Designing a minibinder against a ketosteroid isomerase-related protein

An arginine projects from a helix of the target, with more arginines and a nonpolar patch nearby. The target is a ketosteroid isomerase-related protein from Aeromicrobium, and the binder is an 85-residue minibinder. All structures here are computer models, and all effects on binding are predicted from them, not measured.

Target sequence: MTEPRDGTHPFLRALDRLTAASEVGDEAAFAHLFSPDATIWQSTVQRETSVPEFVRILRILDRTVTELQYVDRRVDVFESGAVEQHVLEGTRMSDRMRVRLQACVVVRFDERGLIRELREYIDSGEAAEFVSRHRSNTGT

Starting binder: MRRPLTEEEILEEAKQDIQEALLEFAFFGPGSFDFDDLQRKIDNFVRILVEFGVLPPSEGRYFFAFNPNDAIDVLEALLDALERR

Backbone model:
Amino acid sequence: MTEPRDGTHPFLRALDRLTAASEVGDEAAFAHLFSPDATIWQSTVQRETSVPEFVRILRILDRTVTELQYVDRRVDVFESGAVEQHVLEGTRMSDRMRVRLQACVVVRFDERGLIRELREYIDSGEAAEFVSRHRSNTGT
Amino acid sequence: MRRPLTEEEILEEAKQDIQEALLEFAFFGPGSFDFDDLQRKIDNFVRILVEFGVLPPSEGRYFFAFNPNDAIDVLEALLDALERR
Repeated sequence: MTEPRDGTHPFLRALDRLTAASEVGDEAAFAHLFSPDATIWQSTVQRETSVPEFVRILRILDRTVTELQYVDRRVDVFESGAVEQHVLEGTRMSDRMRVRLQACVVVRFDERGLIRELREYIDSGEAAEFVSRHRSNTGT
Repeated sequence: MRRPLTEEEILEEAKQDIQEALLEFAFFGPGSFDFDDLQRKIDNFVRILVEFGVLPPSEGRYFFAFNPNDAIDVLEALLDALERR
């Protein structure tokens, strides 16, 4: 599901490559998909970051979550970009629990087909649950 | 009655706590931290790693942060040290 698909819209191929790079932690392949001055914005952070700053986040994910996968991907292409809905899944290394969160990502491309802007919308409650390991819980 | 934690269990718990802090940074950024609390966690991690020989005592005194971004660099360095043992 994460392999690039031949014969599809260029934006779809770019998003497939972005997903593949993210799943295996290929920092160079990830960064290569963006224009030099591209920006990334995440709803849980609520400020823009640079591509190098976000590559650091990808490195952190690779050190904290195994079996990272983007599943249930749904992509809708528009004139200058695409919207992707997906579920991020993985195994949190700190407690070996399976974690997931839903996301909606809006991507806009430049004239050369490189990503110029990426905005990620996720629920902060789901993100909090994704990041916090579980401890013994008698709250049942 | 619970027996004392082994060295390996103590180091593993420290590693897990470092990973949790890093993952929180990945989704919420540096502004999500109480910096004083984060610094106290770093000081405790350094103490543990020095006590069990993961870091030499001479290096433990240089693991500190001036701001949240420095703290993340320090946490990554501590994780590197744990992974090298």

That arginine is target R63, which faces the binder's helix 3. Helix 1 supplies the rest of the starting interface. Below, residues belong to the binder unless marked as the target's.

Trial 1 is L79A+D80E, in helix 3. L79 packs against target R63, and D80 forms a salt bridge with it. Predicted binding is weaker than for the starting design. A79 loses the contact and E80 only grazes the arginine, suggesting that keeping a charge is not enough without the right geometry.

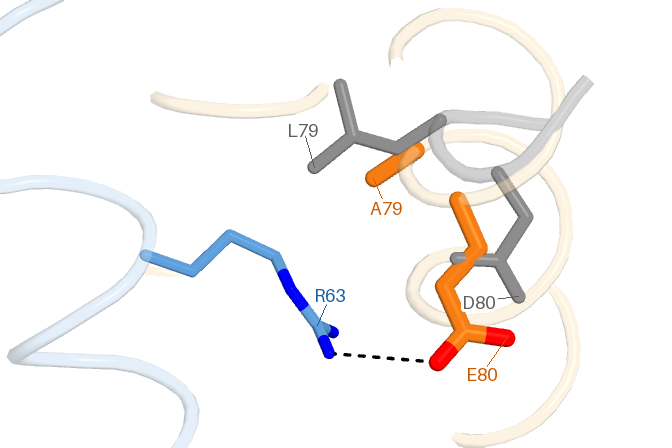
L79A and D80E near target R63, with old side chains gray, new ones orange and target residues blue. Here and below, any dashes link polar atoms that lie close in one sampled model; some don't hold up in repeat predictions, and the text doesn't count them.

Trial 2 makes D17E+E20P+F28L in helix 1. Both acids pair with target R133, while F28 lies against target T44, S124, A127, A128 and V131. The swaps weaken predicted binding. E17 keeps its salt bridge and L28 covers less surface. P20 loses target R133 and may also distort the helix.

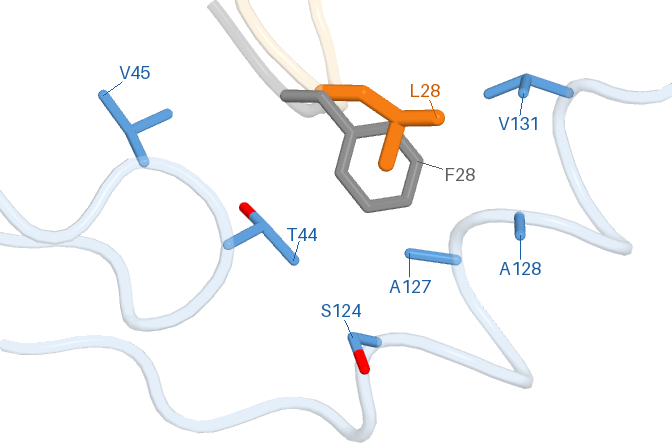
F28L beside target T44, A127 and V131.

Trial 3 is Q19R+F27I. Q19 hydrogen-bonds to the backbone of target R63, and F27 reaches target L61, L101, I122, F130 and V131. Predicted binding is stronger, making this the best design so far. R19 rests on target M93. I27 keeps a backbone hydrogen bond to target T44 and packs against target A127, F130 and V131. The contacts do not clearly explain the gain.

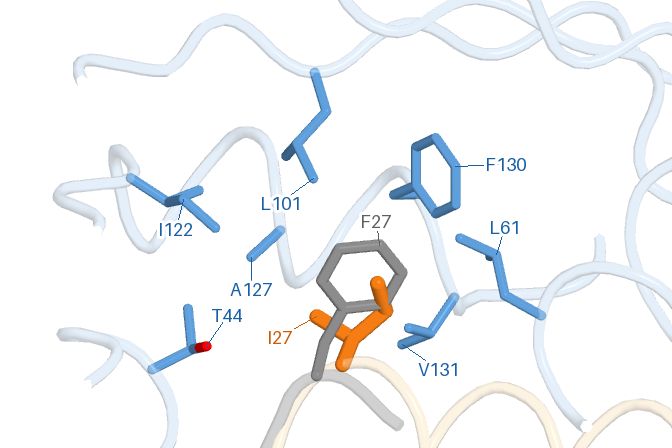
F27I among target L61, L101, F130 and V131.

Trial 4 tries E20I+L23F+E76R. E20 pairs with target R133 and R135, E76 with target R59 and R63, and L23 nestles among target T64, V65, R92, F130 and V131. Predicted binding is much weaker, with no reliable docked arrangement. Removing two acids and placing a positive charge among arginines probably both hurt.

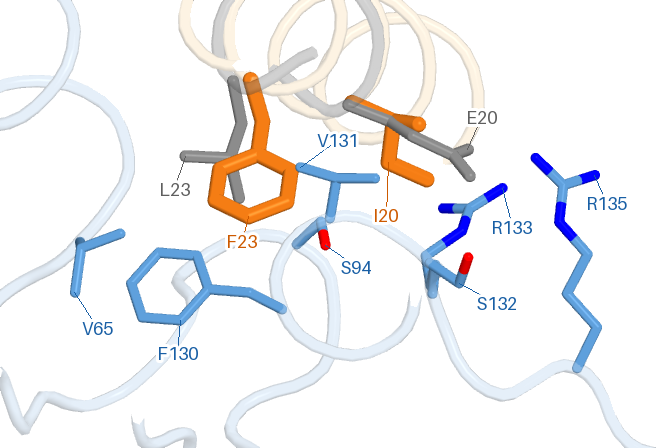
E20I and L23F, overlaid on the earlier pose, near target V65, F130 and R133.

In trial 5, L22Q+N69G, L22 starts against target I60, and N69 hydrogen-bonds to target R56. The result is far weaker predicted binding, and the binder cannot be placed with confidence. Glutamine may suit the nonpolar contact poorly, and glycine may loosen helix 3.

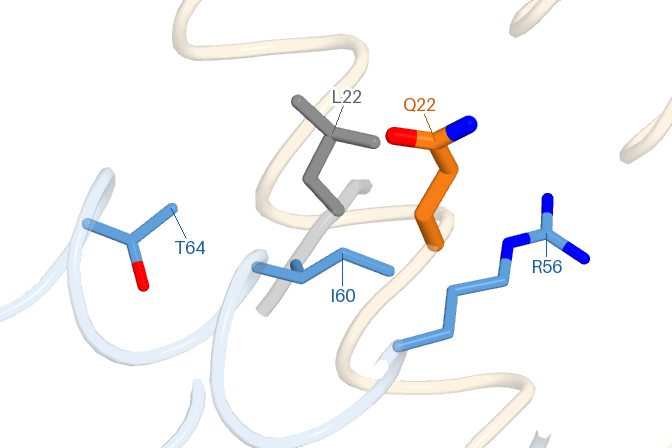
L22Q near target R56, I60 and T64.

Trial 6, Q16A+R19Q+I27F, reverses the two accepted swaps and shortens Q16, which touches target S94 and R133. R19 sits on target M93, and I27 on target A127, F130 and V131. Predicted binding is about the same, so nothing is adopted. Q19 and F27 recover their original contacts, and even alanine at 16 reaches both neighbors.

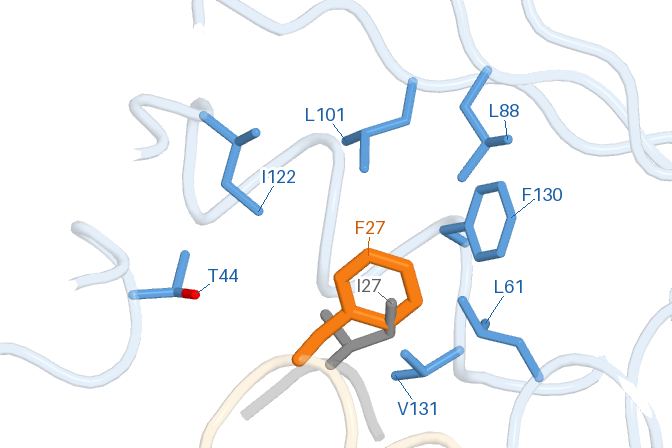
I27F among target L61, L101, I122 and F130.

Trial 7 combines E20Q+D73I+L79N. E20 pairs with target R133 and R135, D73 pairs with target R56, and L79 leans on target R63. Predicted binding becomes much weaker. Q20 merely touches target R133, while I73 and N79 make no lasting contact. The binder shifts, bringing R19 near the like-charged target R63. Losing salt bridges on both helices is a likely cause.

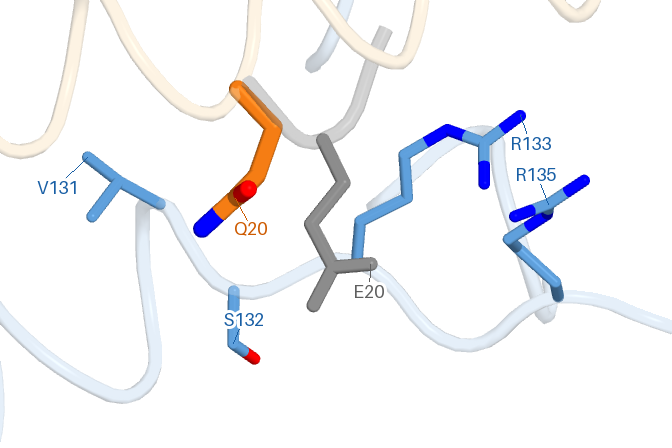
E20Q beside target R133 and R135.

Trial 8 is I27K+E76L+L79A. I27 occupies the nonpolar patch around target F130, E76 pairs with target R59 and R63, and L79 touches the latter. Predicted binding is far weaker, and no dependable pose emerges. Burying a lysine is usually costly, and removing an acid near arginines may compound that.

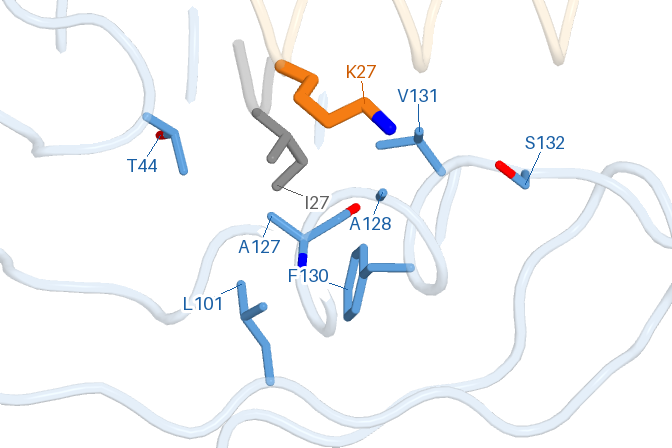
I27K, overlaid on the earlier pose, near target L101, F130 and V131.

Trial 9 makes Q16N+F28M+E83Q. Q16 touches target S94 and R133, F28 covers target T44, A127, A128 and V131, and E83 pairs with target R63. Predicted binding hardly changes, and the swaps are set aside. N16 hydrogen-bonds to the backbone of target S94, and M28 retains target A127 and V131. Q83 trades the salt bridge for a hydrogen bond, so this charge seems dispensable.

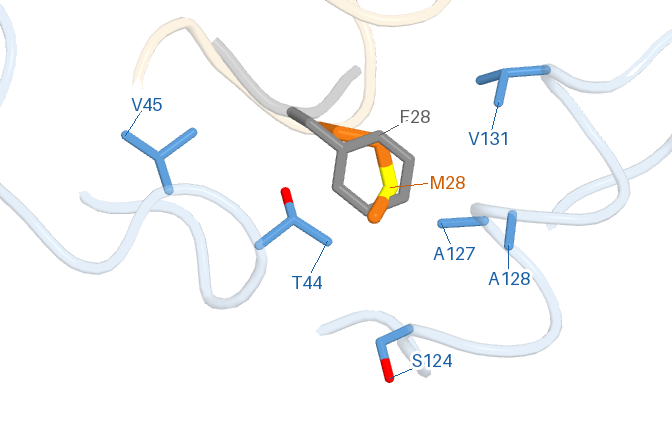
F28M beside target T44, A127 and V131.

Trial 10 is E20Q+L23W+I72E. E20 holds target R133 and R135, L23 fits between target T64, V65, R92, F130 and V131, and I72 rests on target R56. This combination gives weaker predicted binding. E72 gains a salt bridge to target R56, but Q20 turns to target S94, and W23 leaves target F130 and V131 for target L61 and V99. The new ion pair apparently cannot offset the changes along helix 1.

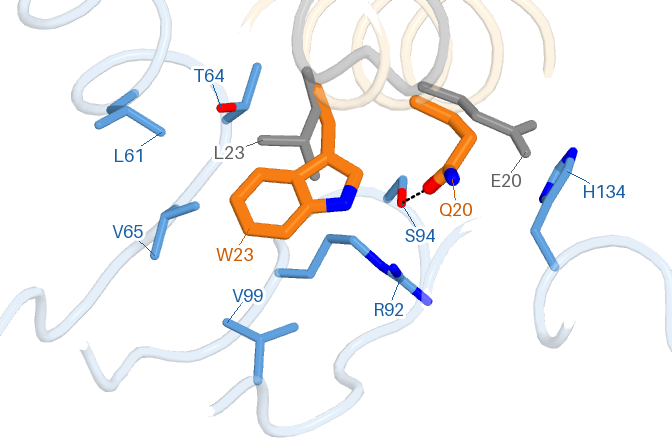
E20Q and L23W near target L61, V65, S94 and V99.

Trial 11 brings A14V+Q16A+E24Q. A14 has no regular target contact, Q16 touches target S94 and R133, and E24 only brushes target V131. Predicted binding is stronger, and this becomes the best design so far. V14 stays off the interface, A16 keeps both neighbors, Q24 settles against target V131, and L22 also reaches target T64. A neutral residue may suit the valine better and alanine may steady the helix, but no single swap can be credited.

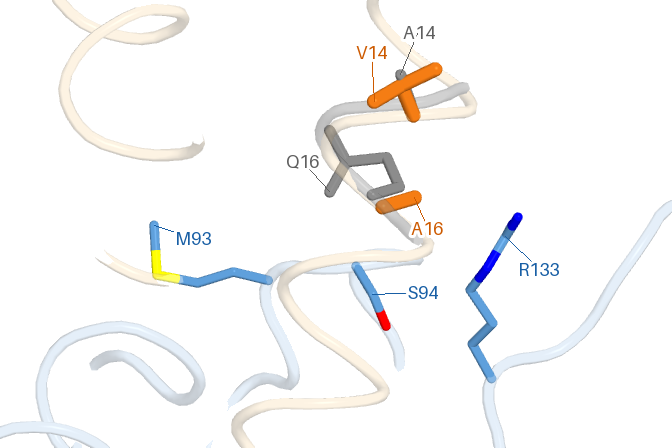
A14V and Q16A, with target M93, S94 and R133.

Trial 12 is E20L+F25W+E76P. E20 pairs with target R133 and R135, F25 lies on target R56 and I60, and E76 pairs with target R59 and R63. The outcome is weaker predicted binding. L20 packs against target R92, S94 and R133, W25 keeps only target I60, and P76 scarcely reaches target R63. Packing seems a poor substitute for the salt bridges, and proline may strain helix 3.

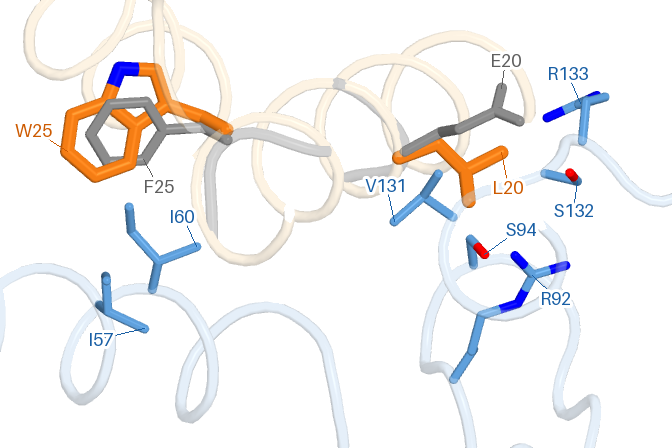
E20L and F25W near target I60, R92 and R133.

Trial 13 tries F28L+A65G+N69E. F28 covers target T44, A127, A128 and V131, A65 lies in a loop off the interface, and N69 hydrogen-bonds to target R56. Predicted binding is essentially unchanged, so the swaps are dropped. L28 retains target A127 and V131, and neither G65 nor E69 holds a contact. The hydrogen bonds of N69 thus look expendable, pointing to L22Q or the glycine itself in trial 5.

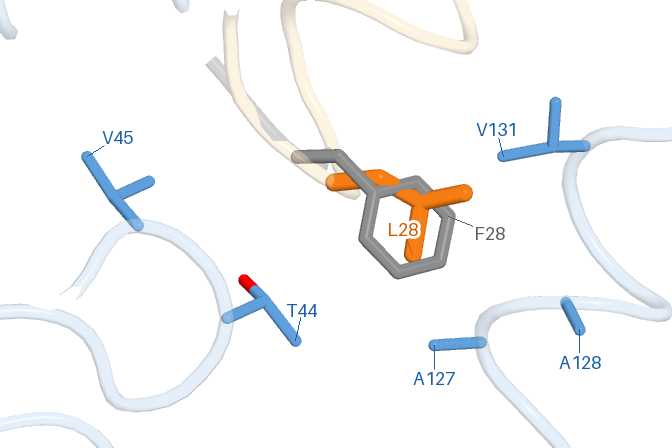
F28L near target T44, A127, A128 and V131.

Trial 14 is F25M+I27Q+E76W. F25 rests on target R56 and I60, I27 on target A127, F130 and V131, and E76 pairs with target R59 and R63. These swaps leave predicted binding much weaker. The binder moves, M25 just grazes target V45, and W76 lies on target R56 and I60. Q27 keeps the backbone hydrogen bond but packs only against target V131. Lost nonpolar packing and salt bridges probably both contribute.

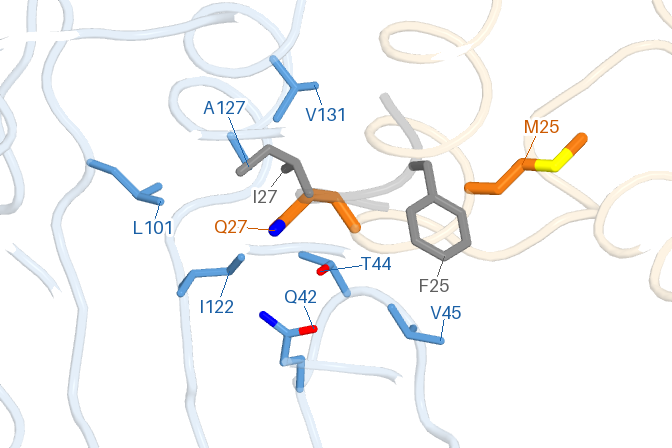
F25M and I27Q near target T44, V45 and V131.

Trial 15 pairs F28L+I72V. F28 covers target T44, A127, A128 and V131, and I72 touches target R56. Predicted binding stays about level, and neither swap is kept. L28 gives up only target A128, while V72 touches target R56 and I60. Both positions appear to accept smaller nonpolar side chains.

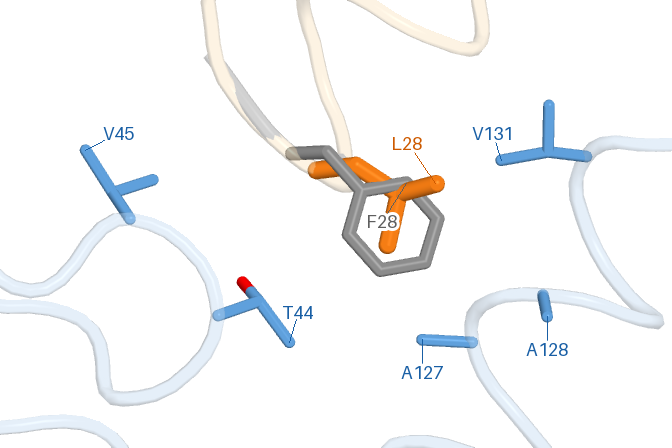
F28L against target T44, A127 and V131.

Trial 16 is L22K+I72R+D73F. L22 packs against target I60 and T64, I72 touches target R56, and D73 forms a salt bridge with it. Predicted binding is far weaker, with no trustworthy placement. Adding two positive charges and removing an acid beside an arginine-rich helix probably causes repulsion.

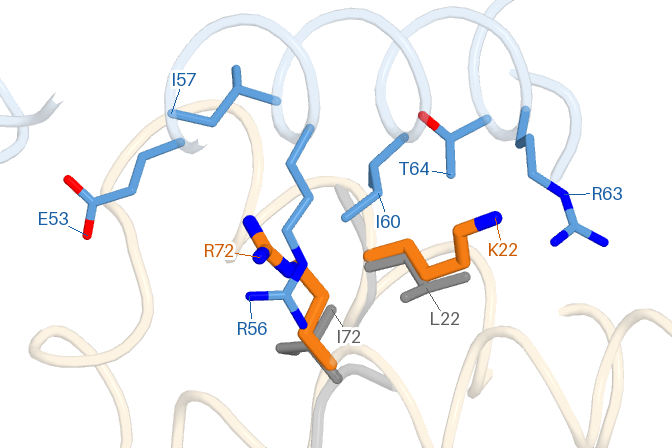
L22K and I72R, overlaid on the earlier pose, near target R56, I60 and R63.

The best design overall comes from trial 11. It carries A14V+Q16A+Q19R+E24Q+F27I, has a confidently modelled interface, and is predicted to bind more strongly than the start.

Final binder: MRRPLTEEEILEEVKADIREALLQFAIFGPGSFDFDDLQRKIDNFVRILVEFGVLPPSEGRYFFAFNPNDAIDVLEALLDALERR

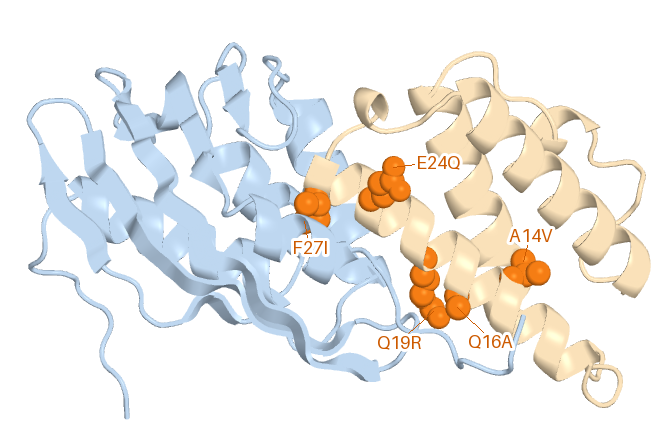
The final complex, with the target pale blue, the binder pale orange and the changed side chains as orange spheres.

Every trial changes several residues, so the lessons for individual positions are inferences. The predictions favor a nonpolar center: leucine at 22 against target I60, leucine at 23 and isoleucine or phenylalanine at 27 against target F130 and V131, and phenylalanine at 25. Position 28 accepts phenylalanine, leucine or methionine. Around that center, they favor acids facing the target's arginines, especially E20 toward target R133 and R135 and E76 toward target R59 and R63. D73, L79 and D80 also seem worth keeping, while positions 16, 69 and 83 allow more freedom.

The predictions disfavor polar or charged side chains at 22 and 27, bulky rings at 23, prolines within the contacting helices, and new positive charges facing the helix that carries target R56, R59 and R63.